# Reshaping a nanobody's interface with ribosomal protein bL27

The starting design is a 124-residue nanobody, modelled against strands and loops of its target, the large ribosomal subunit protein bL27.

Target sequence: MAHKKAGGSSRNGRDSEGRRLGVKKFGGEIVVSGNIILRQRGTKYHPGANVGLGKDHTIFATTPGNVKFHKGFRGRMFVSVVAEA

Starting nanobody: QVQLVESGGGLVQAGGSLKVSCAASGRTFSDYDFAWFRQAPGKEREFVSGILPGDLTGYADSVKGRFTISRDNTKNTVSLQMDSLKPEDTAVYYCAAISTDENFGNKAENYDYWGQGTQVTVSS

Predicted structure:
Amino acid sequence: MAHKKAGGSSRNGRDSEGRRLGVKKFGGEIVVSGNIILRQRGTKYHPGANVGLGKDHTIFATTPGNVKFHKGFRGRMFVSVVAEA
Amino acid sequence: QVQLVESGGGLVQAGGSLKVSCAASGRTFSDYDFAWFRQAPGKEREFVSGILPGDLTGYADSVKGRFTISRDNTKNTVSLQMDSLKPEDTAVYYCAAISTDENFGNKAENYDYWGQGTQVTVSS
């Protein structure tokens, strides 16, 4: 029986260093399905077109195309992939 | 609409550390993505690191693990801590900004606002 460790309120959690978080693919870069675009703790960036959001809030491409960072609905920050035409 | 002034450059020996800073003035600091670029003699400006609202960061492969970008929203500054410096890090370091409405990228043409640059020289 596998049981994921639940996060506590402690600030001393493992793997909390910023080197694992961050942008992995920049705007304009070409990606394919499955490429990780950014890793974040919360949903600072929301998934837009042609991307998915993982349980850990990672945004990843679901189609080939170019990465786009943009504002969208209600001024929220989004990441999309502009699909190849 | 945003003005950028870099500081903190200088001469440092290989293996050393240096911190450069970028003071931003003008419109709301939180409406911008910030980046550091650098330009060595005879080369094009290259992306070093960028920082988005919410403190999401990105790094060029050549500096990952050695450089750390940060920002202080109360002082309207963006900083780049450079550790384990190498002679190939010698360059003029530029602070750049673009509105969060635009596409955050790693190419100089993505950025609308630029500082004057600060020289970093790493001697062997």

Numbering runs sequentially along each chain and follows no antibody scheme. Residues belong to the nanobody unless identified as the target's. Every structure here is predicted, and every effect comes from a computed assessment of the interface rather than a measurement.

In CDR3, Phe104 rests against target Val23, Phe26 and Phe69, Asn103 hydrogen-bonds to the target's backbone, and Thr100 and Asp101 engage target Lys71. In CDR2, Leu52 and Leu56 lie against target Tyr45, while Thr57 pairs its backbone with that of target Val23. Framework Phe47 meets target Phe26.

Each design is made from, and compared with, the best so far, called the parent sequence.

## 1. Asn106 to Pro

Changing Asn106 to Pro in CDR3 ranks worse. Both residues lean on target Phe26, so the contacts do not explain the loss. Proline's rigid backbone may suit this loop poorly.

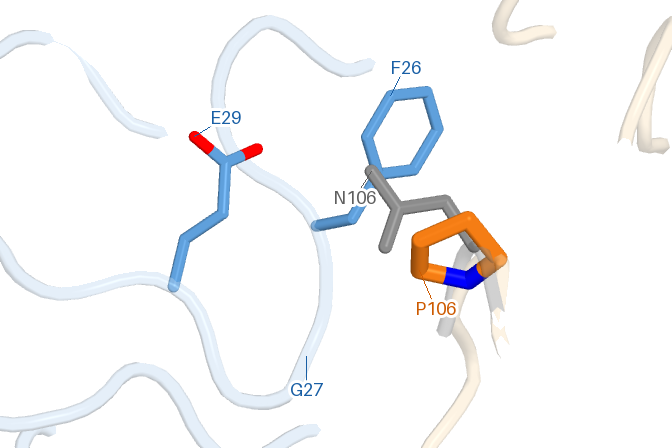
Asn106 to Pro near target Phe26, Gly27 and Glu29, with the old side chain gray, the new one orange and target residues blue. Throughout, dashed lines are the polar contacts of just the one model drawn; only those that persist from model to model count as bonds in the text.

## 2. Leu52 to Phe

The calculation disfavors Leu52 to Phe. This CDR2 leucine fits against target Tyr45 and Phe69, but with phenylalanine the nanobody cannot be placed reliably. A larger, flat ring may not fit where a branched chain does, even among aromatic neighbors.

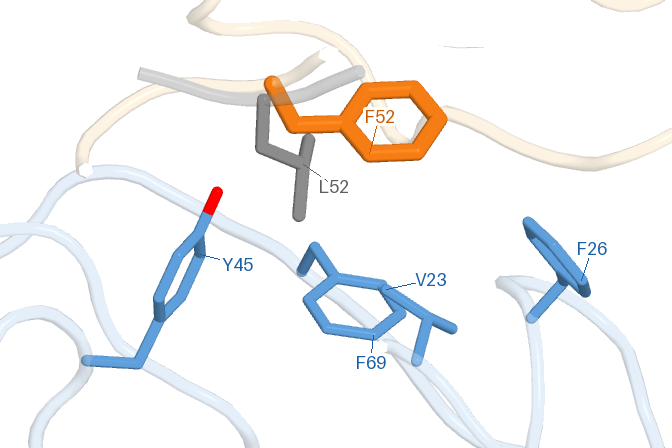
Leu52 to Phe among target Val23, Phe26, Tyr45 and Phe69.

## 3. Leu56 to His

Leu56 to His, also in CDR2, ranks far worse. Leucine lies against target Gln40 and Tyr45, whereas the histidine design has no dependable modelled position. A polar ring is probably a poor substitute for leucine's nonpolar surface.

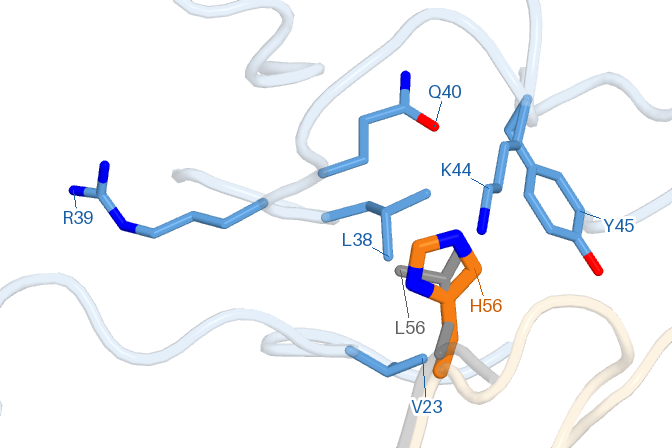
Leu56 to His beside target Leu38, Gln40, Lys44 and Tyr45.

## 4. Asp33 to His and Gly105 to Thr

Together, Asp33 to His in CDR1 and Gly105 to Thr in CDR3 outperform the parent sequence in silico. Before and after, position 33 only grazes target Tyr45, and position 105 only grazes target Phe26 and Gly27. Leu56 gains contact with target Leu38, suggesting an indirect adjustment of the fit. Neither change can take sole credit, and both are carried forward.

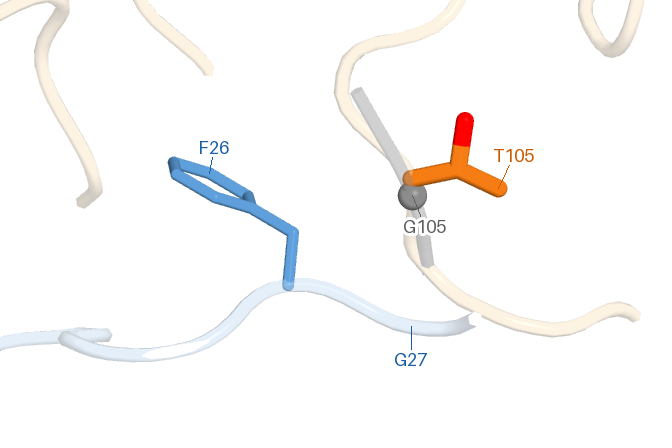
Gly105 to Thr next to target Phe26 and Gly27.

## 5. Gly58 to Ser

With Gly58 to Ser in CDR2, the design underperforms in silico. Serine settles against target Phe26, which glycine hardly reached, and Leu52 and Leu56 gain contacts too. Meanwhile, the salt bridge to target Lys71 passes from Asp101 to Asp31. That rearrangement may cost more than the added packing returns.

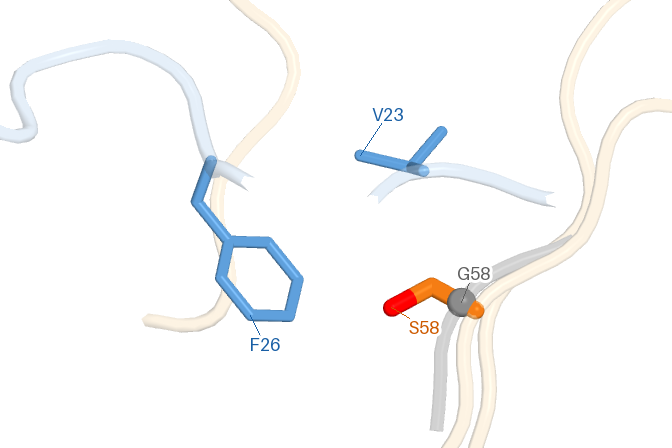
Gly58 to Ser near target Val23 and Phe26.

## 6. Leu52 to Trp and Asn106 to Phe

Pairing Leu52 to Trp with Asn106 to Phe is strongly disfavored by the calculation. The original residues cover target Tyr45, Phe69 and Phe26, and enlarging both leaves the complex uncertain. Crowding at 52 would agree with design 2, though either change could be responsible.

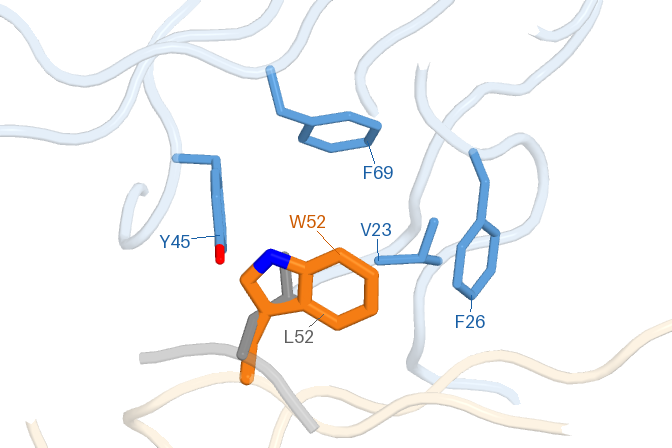
Leu52 to Trp with target Val23, Phe26, Tyr45 and Phe69.

## 7. Leu56 to Arg

Leu56 to Arg underperforms by a wide margin in silico. In the parent sequence, leucine touches target Leu38, Gln40, Lys44 and Tyr45. With arginine, no trustworthy arrangement emerges. Positive charge near target Lys44 may contribute, but the histidine result suggests a broader preference for a nonpolar side chain.

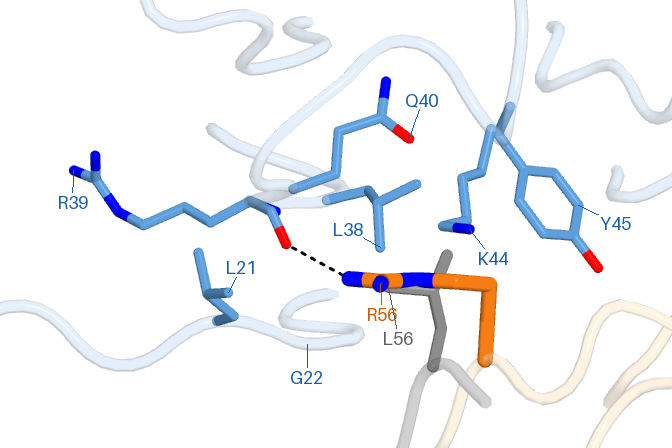
Leu56 to Arg amid target Leu38, Arg39, Gln40, Lys44 and Tyr45.

## 8. Glu102 to Val and Phe104 to Trp

The CDR3 changes Glu102 to Val and Phe104 to Trp rank worse together. Position 102 remains at the fringe of target Phe69. Tryptophan keeps phenylalanine's packing partners and its backbone hydrogen bond to target Gly27, while Leu56 newly reaches target Gly22 and Val23. These contacts offer no clear cause for the decline.

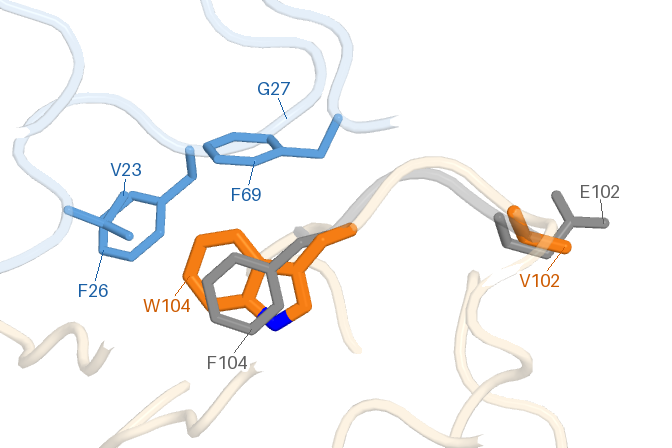
Phe104 to Trp and Glu102 to Val beside target Val23, Phe26, Gly27 and Phe69.

## 9. Asn103 to Trp and Phe104 to Ser

A design combining Asn103 to Trp with Phe104 to Ser ranks far worse. It gives up the amide that bonds to the backbone of target Val67 and Phe69, along with the ring covering the adjacent hydrophobic patch. The model finds no convincing placement, and either loss could explain that.

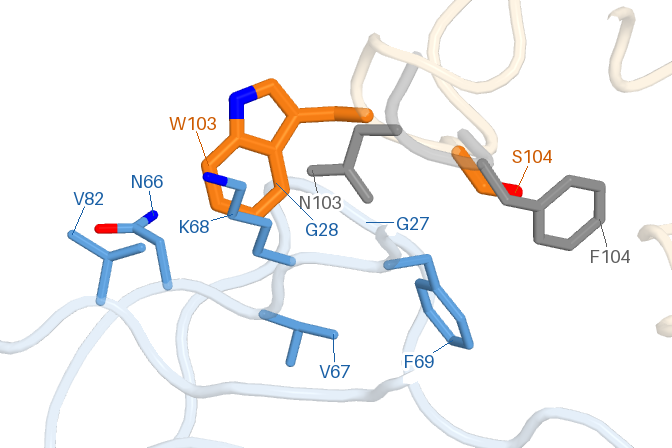
Asn103 to Trp and Phe104 to Ser near target Gly27, Val67, Lys68 and Phe69.

## 10. Gly54 to Ile and Thr57 to Ala

The calculation favors Gly54 to Ile with Thr57 to Ala, both in CDR2. Where glycine scarcely reached target Lys44, isoleucine lies against target Lys44 and Tyr45. Alanine keeps the backbone hydrogen bond to target Val23, which uses no side-chain atoms. Leu52 gains contact with target Val23, and Leu56 leaves target Tyr45.

Added nonpolar surface at 54 is a plausible cause, although it is not tested alone. Both changes enter the parent sequence.

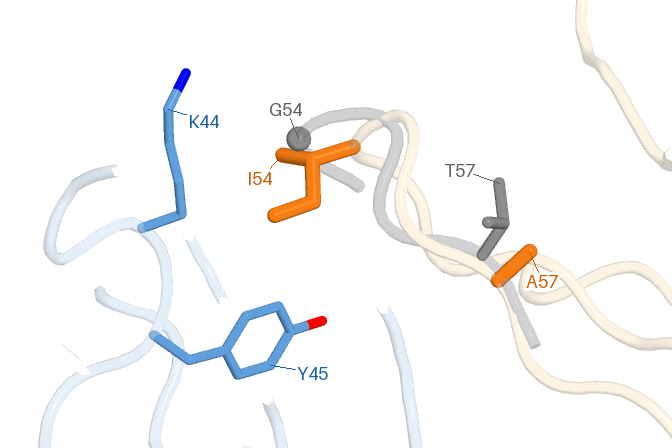
Thr57 to Ala and Gly54 to Ile with target Lys44 and Tyr45.

## 11. Tyr59 to Asp and Asn103 to Tyr

Tyr59 to Asp in CDR2, joined by Asn103 to Tyr, greatly underperforms in silico. Tyr59 only brushes target Phe26, while Asn103 bonds directly to the target's backbone. Replacing that compact amide with a bulky ring is the likelier problem, but the new complex is too uncertain to tell.

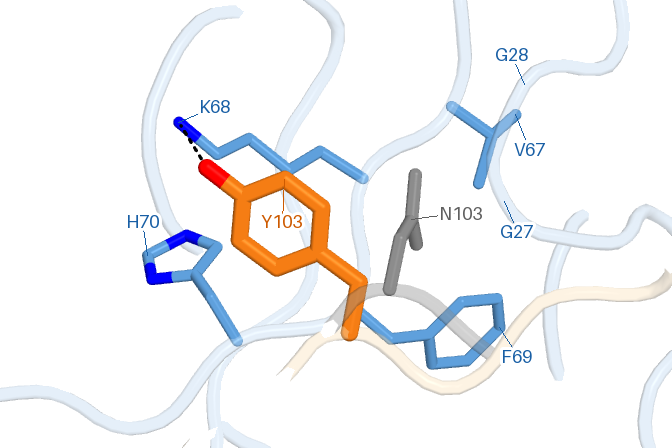
Asn103 to Tyr beside target Gly27, Val67, Lys68 and Phe69.

## 12. Phe104 to Met

On its own, Phe104 to Met ranks far worse. Phenylalanine spans target Val23, Phe26 and Phe69, and without it the predicted docking becomes unreliable. Methionine is also hydrophobic, so the ring's shape and rigidity probably matter.

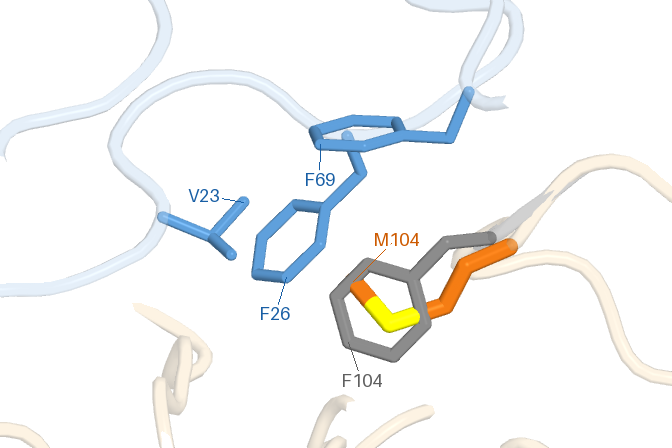
Phe104 to Met among target Val23, Phe26 and Phe69.

## 13. Ile54 to Trp and Phe104 to Tyr

The calculation heavily disfavors Ile54 to Trp with Phe104 to Tyr. Both positions keep their partners, tryptophan also reaches target Met77, and Leu56 regains target Tyr45, so lost contacts are not the explanation. Excess bulk at 54 or a hydroxyl in the hydrophobic patch at 104 may be costly.

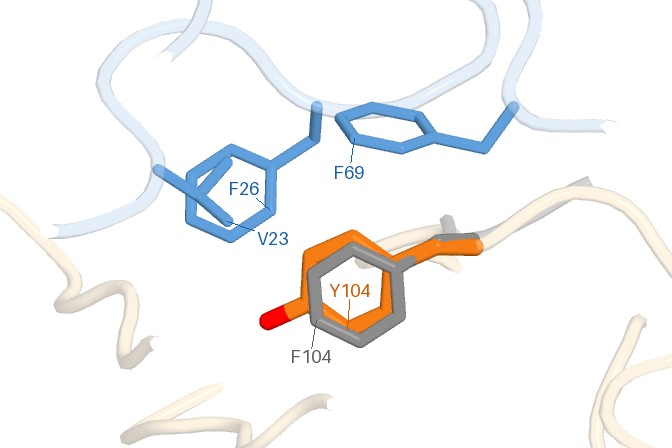
Phe104 to Tyr against target Val23, Phe26 and Phe69.

## 14. Pro53 to Asp

Changing Pro53 to Asp in CDR2 ranks far better. Proline makes only glancing contact with target Tyr45 and Met77, whereas aspartate hydrogen-bonds to that tyrosine. Thr105 also closes onto target Gly27. A carboxylate is a good partner for a tyrosine hydroxyl, and removing proline may let the loop relax. The change is kept.

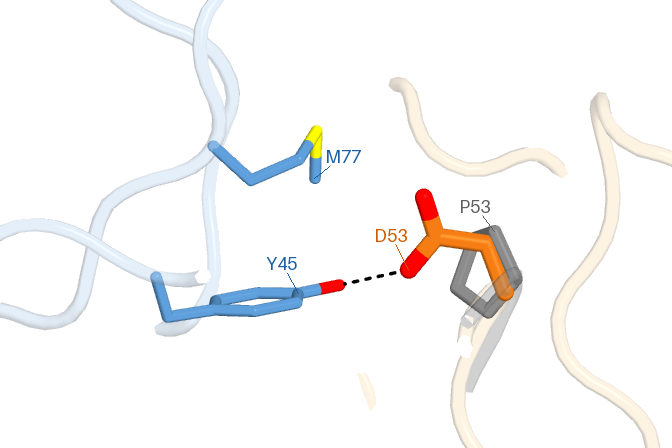
Pro53 to Asp near target Tyr45 and Met77.

## 15. Ala57 to Thr and Asn103 to Asp

Reverting Ala57 to Thr while changing Asn103 to Asp is strongly disfavored by the calculation. Position 57 keeps its backbone bond. Aspartate, lacking asparagine's side-chain donor, still bonds to the backbone of target Phe69 but loses target Val67. In CDR2, Asp53 loses its hydrogen bond, and Leu56 replaces Ile54 against target Lys44 and Tyr45. The cost could arise in either loop.

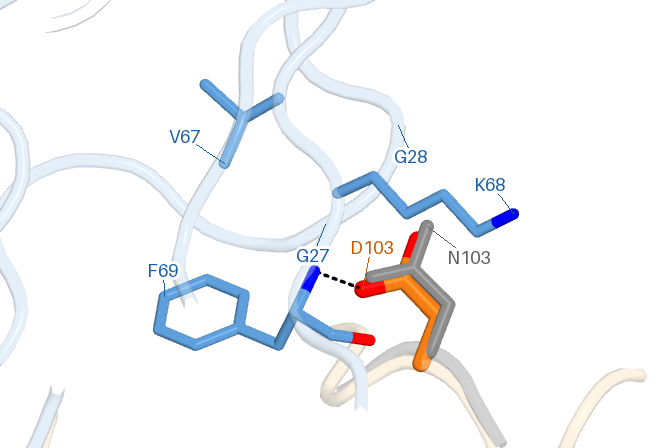
Asn103 to Asp beside target Gly27, Val67, Lys68 and Phe69.

## 16. Asn103 to Asp and Thr105 to Gly

Asn103 to Asp with Thr105 to Gly ranks about level with the parent sequence, which is retained. The bond to target Val67 disappears again, and glycine only skims target Gly27. Aspartate is thus tolerated at 103 in this setting, hinting that the drop in design 15 involves Thr57 or that particular combination.

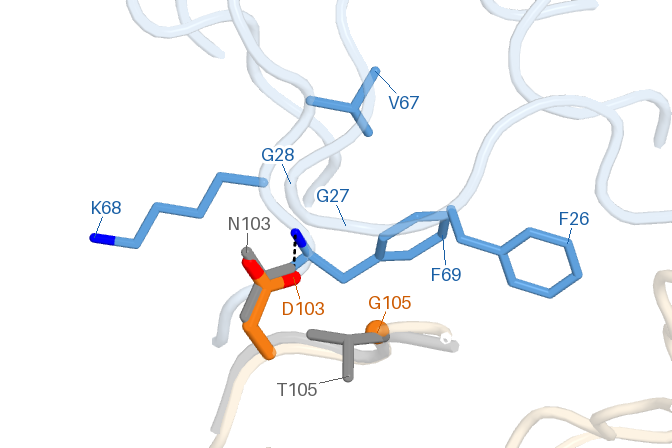
Asn103 to Asp and Thr105 to Gly near target Phe26, Gly27, Val67 and Phe69.

## 17. His33 to Asp

Returning His33 to Asp underperforms in silico. Histidine sits at the edge of target Tyr45 and Met77, and aspartate makes no lasting contact. Asp53 trades its bond to target Tyr45 for a salt bridge with target Lys44, Asp55 pairs with target Arg41, and Ile54 loses its packing. His33 may therefore help indirectly, by supporting the arrangement of CDR2.

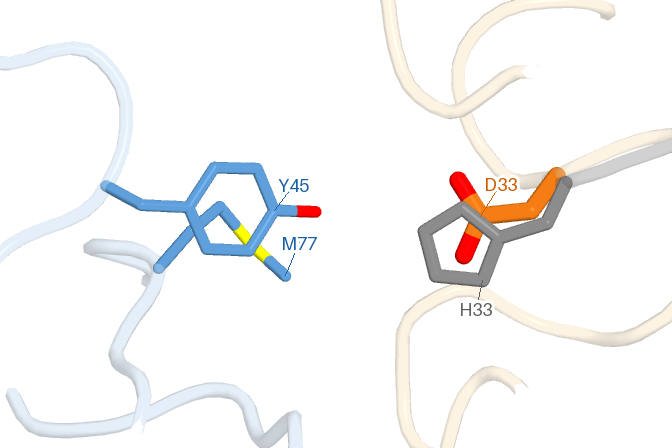
His33 to Asp with target Tyr45 and Met77.

## 18. Ile54 to Tyr

The Ile54 to Tyr design ranks worse. Tyrosine stays against target Lys44 but loses target Tyr45. Isoleucine's compact, branched shape seems better able to meet both.

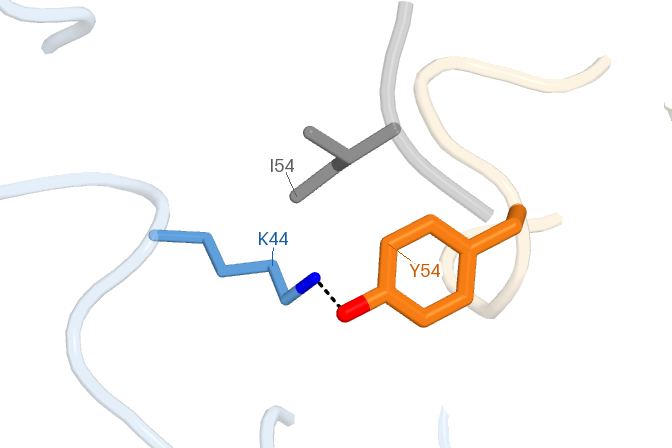
Ile54 to Tyr beside target Lys44, with the old nanobody laid onto the new pose.

## 19. Asp53 to Ile

Asp53 to Ile is sharply disfavored by the calculation. The hydrogen bond to target Tyr45 gives way to nonpolar contact with target Met77. Since proline also does far less well than aspartate, the polar interaction probably matters more than simply removing proline.

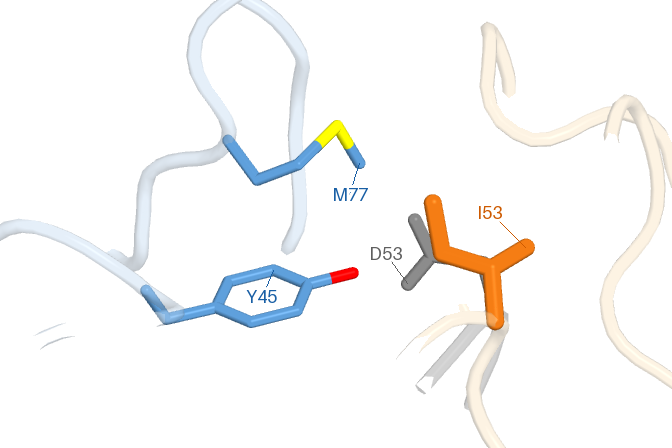
Asp53 to Ile near target Tyr45 and Met77.

## The resulting nanobody

Design 14 is the best overall. It carries Asp33 to His, Pro53 to Asp, Gly54 to Ile, Thr57 to Ala and Gly105 to Thr. It ranks far better than the start, and its interface is predicted with confidence.

Final sequence: QVQLVESGGGLVQAGGSLKVSCAASGRTFSDYHFAWFRQAPGKEREFVSGILDIDLAGYADSVKGRFTISRDNTKNTVSLQMDSLKPEDTAVYYCAAISTDENFTNKAENYDYWGQGTQVTVSS

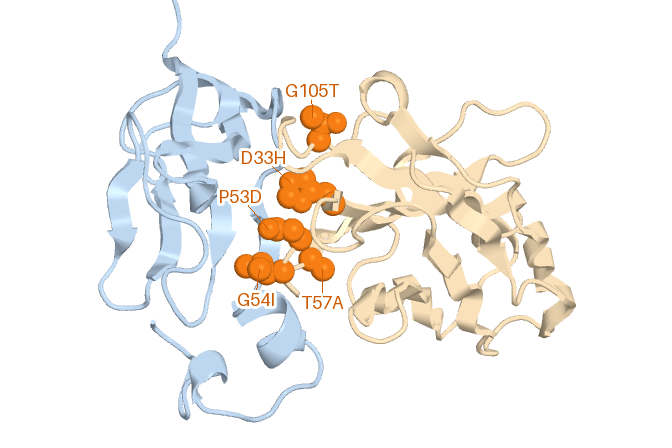
The final complex, with the target pale blue, the nanobody pale orange and side chains that differ from the start as orange spheres.

## What this target wants from a binder

In CDR3, the predictions favor phenylalanine at 104 against target Val23, Phe26 and Phe69. Every design replacing it falls behind, although only methionine is tested alone. Position 103 appears to suit a compact polar side chain that bonds to the target's backbone: asparagine, or aspartate in one combination. Asn106, preferred over proline, joins Phe47 at target Phe26. Thr100 and Asp101 supply polar partners for target Lys71, though neither is varied.

In CDR2, the predictions favor leucines at 52 and 56, isoleucine at 54, and an aspartate at 53 that hydrogen-bonds to target Tyr45, apparently supported by His33 in CDR1. Position 57 contacts the target through its backbone, and glycine is preferred to serine at 58.

The calculations argue against aromatic bulk at 52, 54 and 103, polar or positive side chains at 56, and nonpolar ones at 53. Extra contacts alone are a poor guide here: the favored pattern is closely fitting hydrophobic side chains beside well-placed hydrogen bonds.